Variants of a minibinder against a Mucilaginibacter UspA domain-containing protein

The target was a UspA domain-containing protein from Mucilaginibacter: MKTTNILIPTDFSLESLQAVPALIQQQPGQKFNITMVNFLGLSDSISDLLMLSRRSREYEYVTQEFLDELTRLSREYGEYIESLQTEFFYGNTVALFKNYLEARDINQIARLKQFSYIKLTPMSNEPDAFLDRAKCPIVDLIPYITVQPTKIKALHSTDQLELEQV

The starting binder was: SEARRQMYQTKFELLDDFIDTLYDLIMGIKDPEHRKRVEKTARKFAKRFLKALDENDVDGQKKILKDFKKFAKENN

This is the structural model for those sequences.
Amino acid sequence: MKTTNILIPTDFSLESLQAVPALIQQQPGQKFNITMVNFLGLSDSISDLLMLSRRSREYEYVTQEFLDELTRLSREYGEYIESLQTEFFYGNTVALFKNYLEARDINQIARLKQFSYIKLTPMSNEPDAFLDRAKCPIVDLIPYITVQPTKIKALHSTDQLELEQV
Amino acid sequence: SEARRQMYQTKFELLDDFIDTLYDLIMGIKDPEHRKRVEKTARKFAKRFLKALDENDVDGQKKILKDFKKFAKENN
Repeated sequence: MKTTNILIPTDFSLESLQAVPALIQQQPGQKFNITMVNFLGLSDSISDLLMLSRRSREYEYVTQEFLDELTRLSREYGEYIESLQTEFFYGNTVALFKNYLEARDINQIARLKQFSYIKLTPMSNEPDAFLDRAKCPIVDLIPYITVQPTKIKALHSTDQLELEQV
Repeated sequence: SEARRQMYQTKFELLDDFIDTLYDLIMGIKDPEHRKRVEKTARKFAKRFLKALDENDVDGQKKILKDFKKFAKENN
């Protein structure tokens, strides 16, 4: 089975994690090394830079609920996920983002179609501004709606909350 | 290549080290007037560091970080 190193943008909301089961279901026959990436800007403003410190409150945006859901997804879809982790991308330019993709050996992007990312800090960058210009292949994922609200044992089922689209 | 991966990883580690050094410096200054003076100089270091980052100048990042750490020790 082919292994693909793929980037999925995230705002650390639980809703952004629906991209994981959507990817597995919509791109079958693959295993994935998934990096969930939040996009942060760089400025020479001292107050802005202090928010990027690992000692700062910006790391509080990664909730235990989000981390627990990552663990659940990694276990439930373990046949298709070789790794699932989060990172920040720090940068303001597409050139830096291309260097990041190269350094992480990422050769594909997957994102939820028409997803609105929450801006967690004034430093937050809109992911689509980088993704659309990086010249890395993008798979646009359709949010998936499961019709099996009571059963949770089938690998083909996804969390009903992640798939309900009105 | 592996050389490009190592160089990029070094750039991120240097950035994290600069930001953490900045945090420890600024948060360690209790006098608001002293903090404002230190912030002005720290911003000059940050501007130079971010420029070196954008230019892929790893040796420049290392030198700027070393000079910044010396500055931080002198003011903390």

All structures and binding outcomes described here were computed, and none was measured in the lab.

The likely effect of p.Leu50Ala was much weaker binding than in the starting design. Leu50, on the binder's second helix, had rested against the target loop of Leu42, Ser43 and Asp44. With alanine, the binder could not be placed reliably, so the new contacts were unknown. A methyl group was probably too small to replace the leucine against that loop.

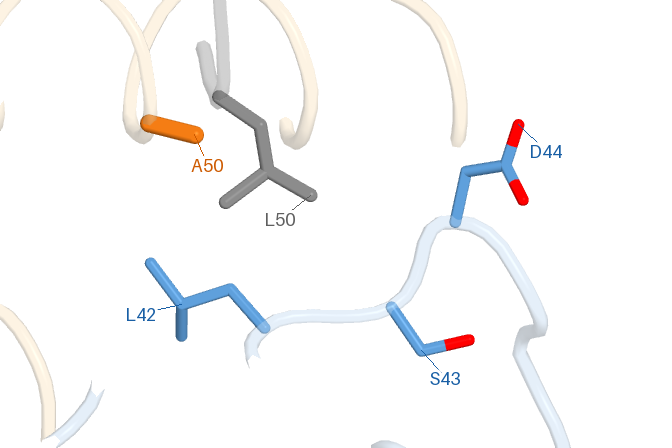
The p.Leu50Ala change beside target Leu42, Ser43 and Asp44, with the old side chain gray, the new one orange and target residues blue. The close-ups each come from a single predicted structure, whose polar contacts are dashed; the discussion ignores those that don't recur across predictions.

The p.Asp24Arg variant was predicted to bind about as strongly as the working design, still the starting sequence. Asp24, on the binder's first helix, had formed a salt bridge with target Arg55, whereas arginine found no stable partner. That even a charge reversal was tolerated suggested the bridge contributed little.

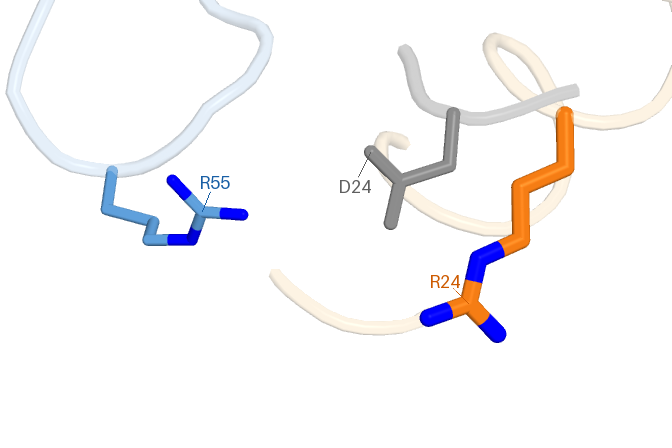
The p.Asp24Arg change beside target Arg55.

Given p.Arg5His, the binder was expected to roughly equal the working design. Near the start of the first helix, a salt bridge to target Asp105 gave way to contacts with target Ala103 and Arg104, including a hydrogen bond to the Ala103 backbone. The exchange seemed an even one.

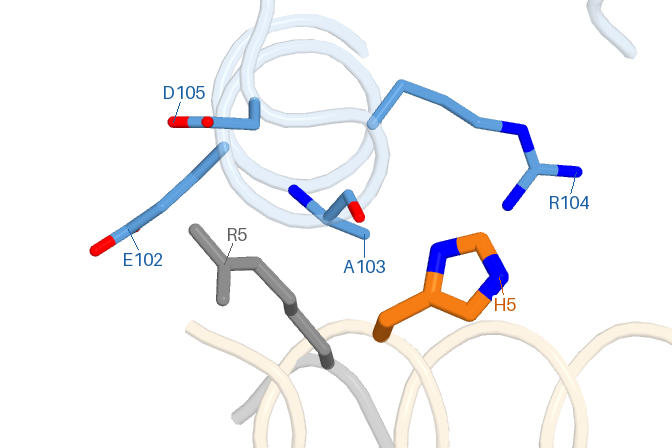
The p.Arg5His change beside target Glu102, Ala103, Arg104 and Asp105.

Carrying p.Ile19Tyr, the modelled complex appeared less stable than that of the working design. Ile19, midway along the binder's first helix, had lain against target Leu52 and Ser53. Tyrosine kept both and reached target Leu49, while binder Ala46 lost touch with target Asp44. Binder Asp20 and Asp24 also gained contacts, so the loss was not easily explained, although the bulky ring may have fitted less well than a compact aliphatic group.

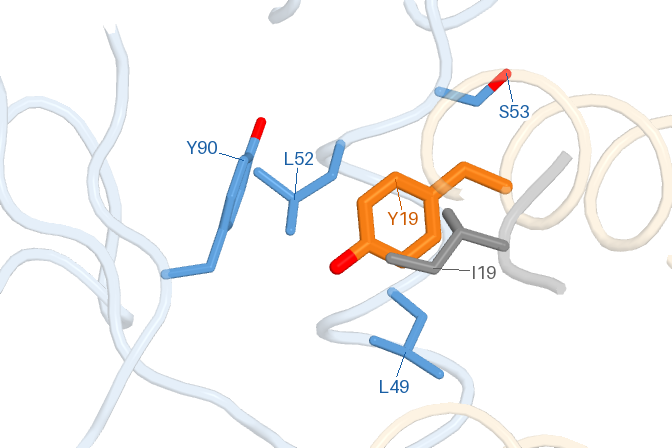
The p.Ile19Tyr change beside target Leu49, Leu52, Ser53 and Tyr90.

As predicted, binding with p.Glu39His was essentially no different. Glu39, on the binder's second helix, had only grazed target Ile46. Histidine sat more fully against it, but a polar ring on that hydrophobic side chain apparently added little.

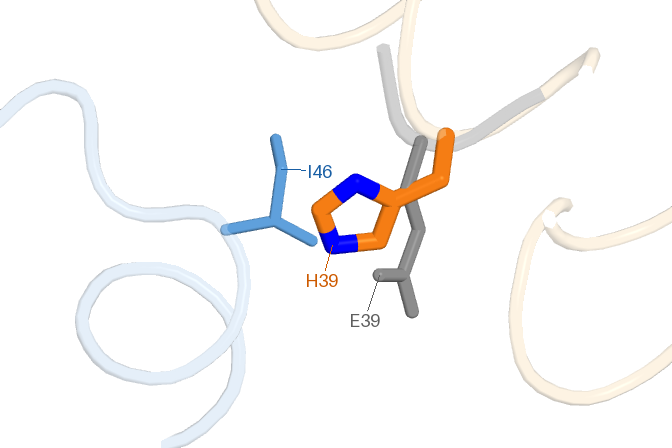
The p.Glu39His change beside target Ile46.

The likely effect of p.Lys47Arg was binding neither stronger nor weaker. Lys47, on the binder's second helix, already leaned on target Asp44, and arginine added a salt bridge to that contact. Pairing charges requires both to shed water, which may have cancelled the benefit.

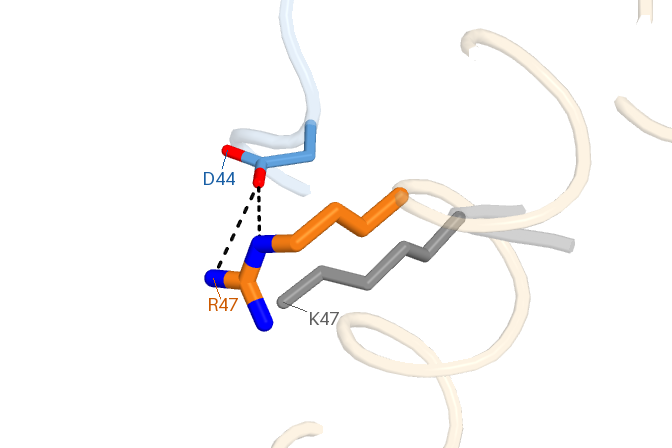
The p.Lys47Arg change beside target Asp44.

The p.Asp16Gln variant was predicted to bind more strongly, and it became the working design. Asp16, on the binder's first helix, had touched target Arg54, and glutamine kept that contact while adding a hydrogen bond. One turn along, binder Asp20 now lay against Arg54 and hydrogen-bonded to its backbone, and binder Asp24 closed against target Arg55. The longer, neutral amide, able both to donate and to accept hydrogen bonds, may have let this target loop settle along the helix.

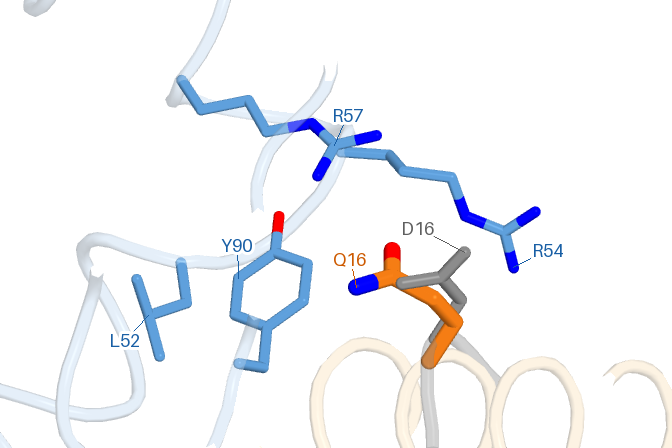
The p.Asp16Gln change beside target Leu52, Arg54, Arg57 and Tyr90.

Given p.Asp20Tyr, binding was expected to fall far short of the working design. Binder Asp20 had made hydrogen bonds to target Ser53 and the Arg54 backbone, and salt bridges to target Arg54 and Arg55. Tyrosine merely rested on Arg55, and binder Gln16 and Asp24 lost packing against the same loop. The carboxylate seemed to organize a polar network that a neutral ring could not sustain.

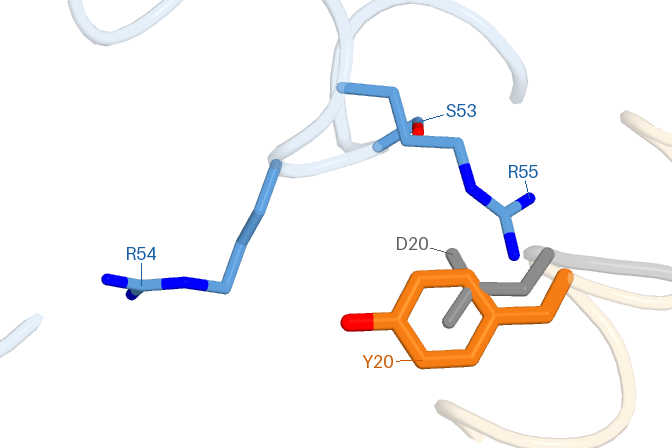
The p.Asp20Tyr change beside target Ser53, Arg54 and Arg55.

With p.Lys47Ala, the computed complex appeared about as stable as that of the working design. Alanine still touched target Asp44, as lysine had. Since neither adding a salt bridge nor removing most of the side chain mattered, charge at binder position 47 looked dispensable.

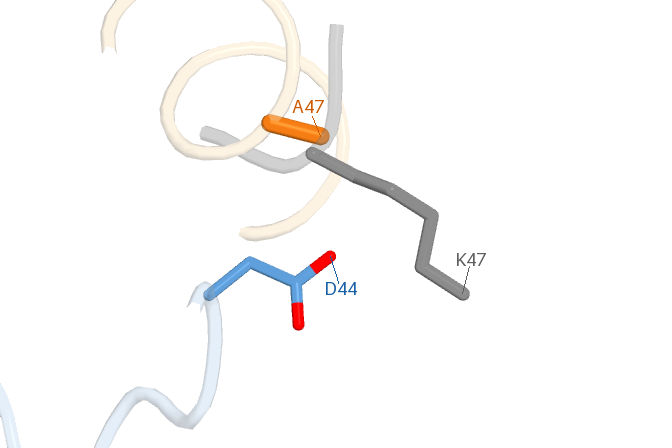
The p.Lys47Ala change beside target Asp44.

According to the prediction, p.Lys11Met made binding stronger, and it joined p.Asp16Gln in the working design. Lys11, on the binder's first helix, had brushed target Leu96 and Asn99. Methionine only brushed Leu96, so its own contacts did not explain the gain, but binder Leu53 now settled against that same leucine. Removing a charge beside a hydrophobic patch may have helped the surfaces close.

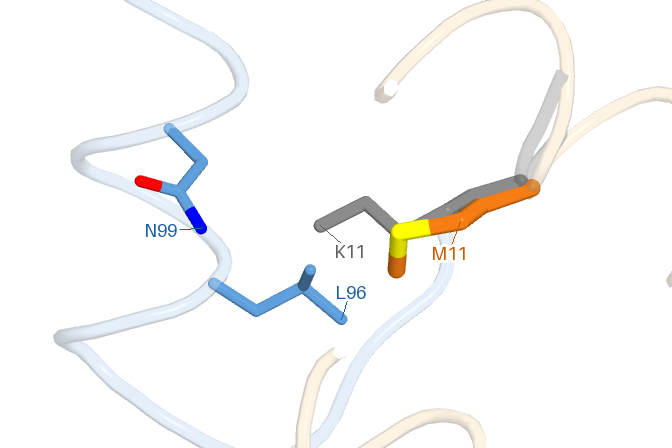
The p.Lys11Met change beside target Leu96 and Asn99.

The expected effect of p.Asp20Glu was to leave binding much as it was. Glutamate preserved the hydrogen bonds to target Ser53 and the Arg54 backbone, and the salt bridge to target Arg55. It gave up the bridge to Arg54 but added a hydrogen bond from its own backbone to Arg55. Set beside the tyrosine result, this suggested that the acidic group mattered more than its exact reach. The working design kept aspartate.

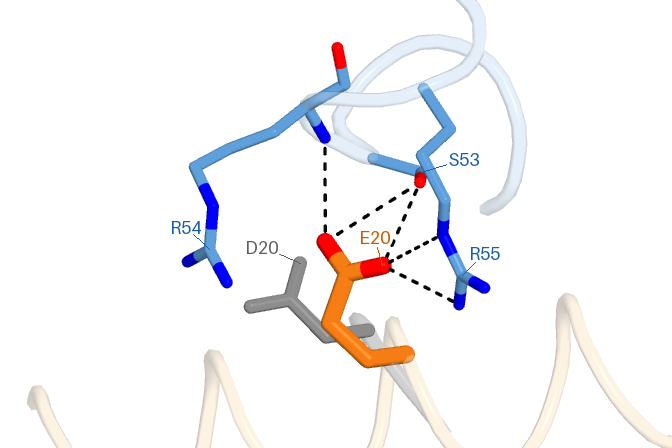
The p.Asp20Glu change beside target Ser53, Arg54 and Arg55.

The p.Ile19Gln variant was predicted to bind far less strongly than the working design. Glutamine stayed on target Leu52 but lost Ser53. Binder Asp20 also lost its hydrogen bond to Ser53 and its packing against target Arg55, and binder Leu15 parted from target Tyr90. A flexible, polar amide was probably a poor substitute for a hydrophobic side chain that helped seat its neighbours.

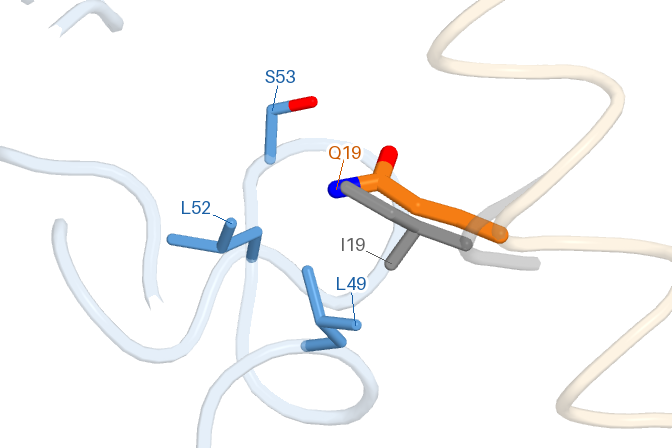
The p.Ile19Gln change beside target Leu49, Leu52 and Ser53.

Given p.Ile19His, the variant was expected to fall far below the working design in binding. Histidine retained contact with target Leu52 and Ser53 and even hydrogen-bonded to the Leu52 backbone, yet binder Asp20 again lost its bond to Ser53. Tyrosine, glutamine and histidine all brought polar groups and different shapes, so the site appeared to prefer isoleucine's compact hydrocarbon.

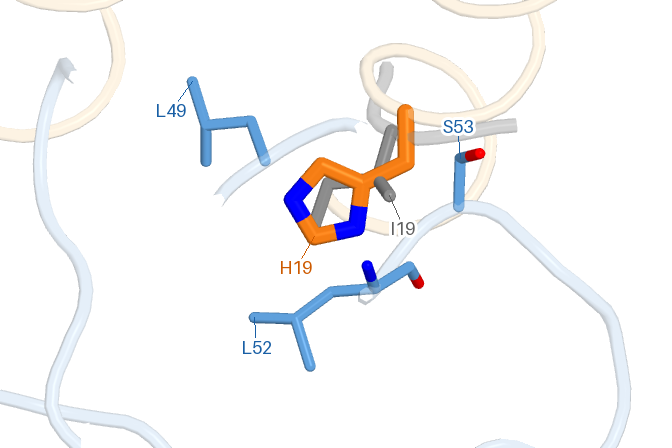
The p.Ile19His change beside target Leu49, Leu52 and Ser53.

Carrying p.Gln9Ile, the modelled complex appeared far more stable, and the change was added to the working design. Gln9, early in the binder's first helix, had scarcely reached target Arg104, whereas isoleucine sat against Ala103 in a target helix. Binder Arg5 traded its salt bridge with target Asp105 for packing against target Glu102 and Ala103. Binder Tyr8 left target Tyr100 and Arg104 and gained a hydrogen bond to target Asn99. Covering the small nonpolar alanine may have seated this end of the binder better.

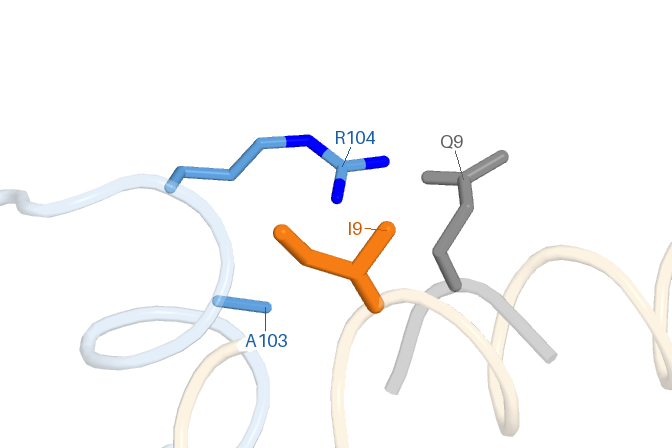
The p.Gln9Ile change beside target Ala103 and Arg104.

In the prediction, p.Leu15Thr made binding much weaker. Leu15, on the binder's first helix, had spanned target Leu42 and Tyr90, but the shorter, polar threonine reached only Tyr90. Binder Arg5 and Tyr8 also came away from target Glu102, and binder Ile9 from target Ala103, suggesting that the leucine helped position the preceding turns.

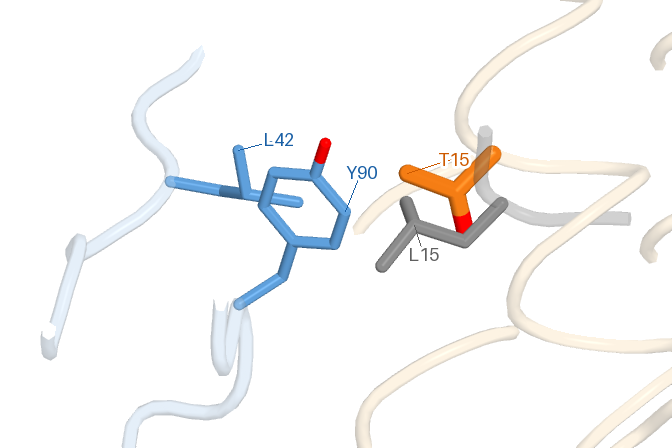
The p.Leu15Thr change beside target Leu42 and Tyr90.

The likely effect of p.Tyr23Val was a large loss of binding. Tyr23, late in the binder's first helix, had stretched across target Leu50, Ser53, Arg55 and Ser56, and valine missed both serines. Binder Gln16 lost a hydrogen bond to the backbone of target Leu52, and binder Ile19 lost contact with target Leu49 and Tyr90. Hydrophobicity alone seemed insufficient without the ring's breadth.

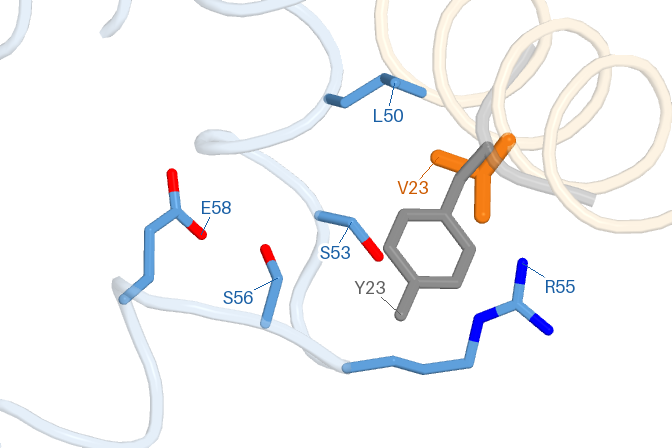
The p.Tyr23Val change beside target Leu50, Ser53, Arg55, Ser56 and Glu58.

The p.Tyr8Leu variant was predicted to bind about as strongly as the working design and was not kept. Leucine preserved the contacts with target Asn99, Glu102 and Ala103 but lost the hydrogen bond to Asn99, and binder Arg5 and Phe12 lost some packing. Binder Arg4 formed its own hydrogen bond to Asn99, which may have compensated.

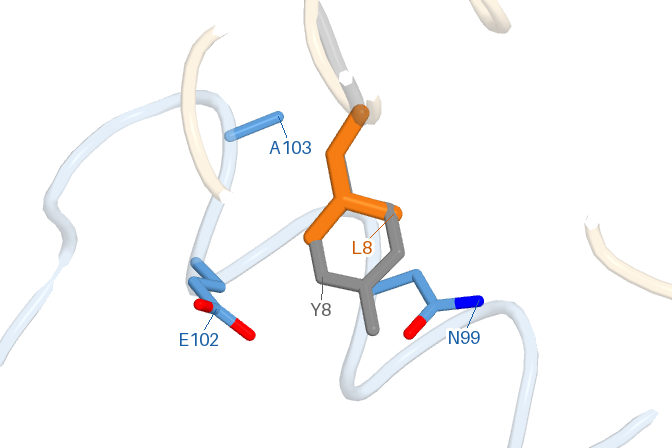
The p.Tyr8Leu change beside target Asn99, Glu102 and Ala103.

The best design overall carried p.Gln9Ile/p.Lys11Met/p.Asp16Gln, had a confidently modelled interface and was predicted to bind far better than the start: SEARRQMYITMFELLQDFIDTLYDLIMGIKDPEHRKRVEKTARKFAKRFLKALDENDVDGQKKILKDFKKFAKENN

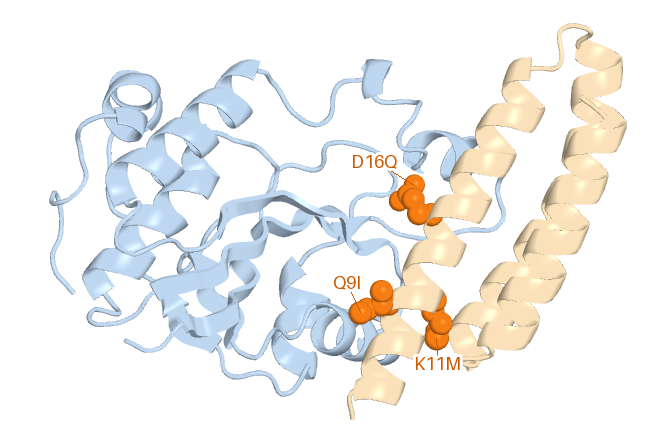
The whole final complex, with the target pale blue, the binder pale orange and the side chains of p.Gln9Ile/p.Lys11Met/p.Asp16Gln as orange spheres.

The predictions favored an interface carried mainly by the binder's first helix. They favored aliphatic side chains at binder position 15, where leucine spanned target Leu42 and Tyr90, and at 19, where isoleucine met target Leu49, Leu52 and Ser53. Leucine at 50 supported these from the second helix, against the target's Leu42 to Asp44 loop. The target's Ser53 to Ser56 loop was best served by an acid at binder position 20, a broad aromatic ring at 23 and glutamine rather than aspartate at 16. Near target Ala103 and Leu96, nonpolar residues were preferred: isoleucine at binder position 9 and methionine at 11.

The predictions argued against smaller side chains at binder positions 15, 23 and 50, polar groups or polar rings at 19, and a bulky neutral residue in place of the acid at 20. Positions 5, 8, 24, 39 and 47 tolerated the changes tried, and an extra salt bridge or hydrogen bond was no guarantee of stronger predicted binding.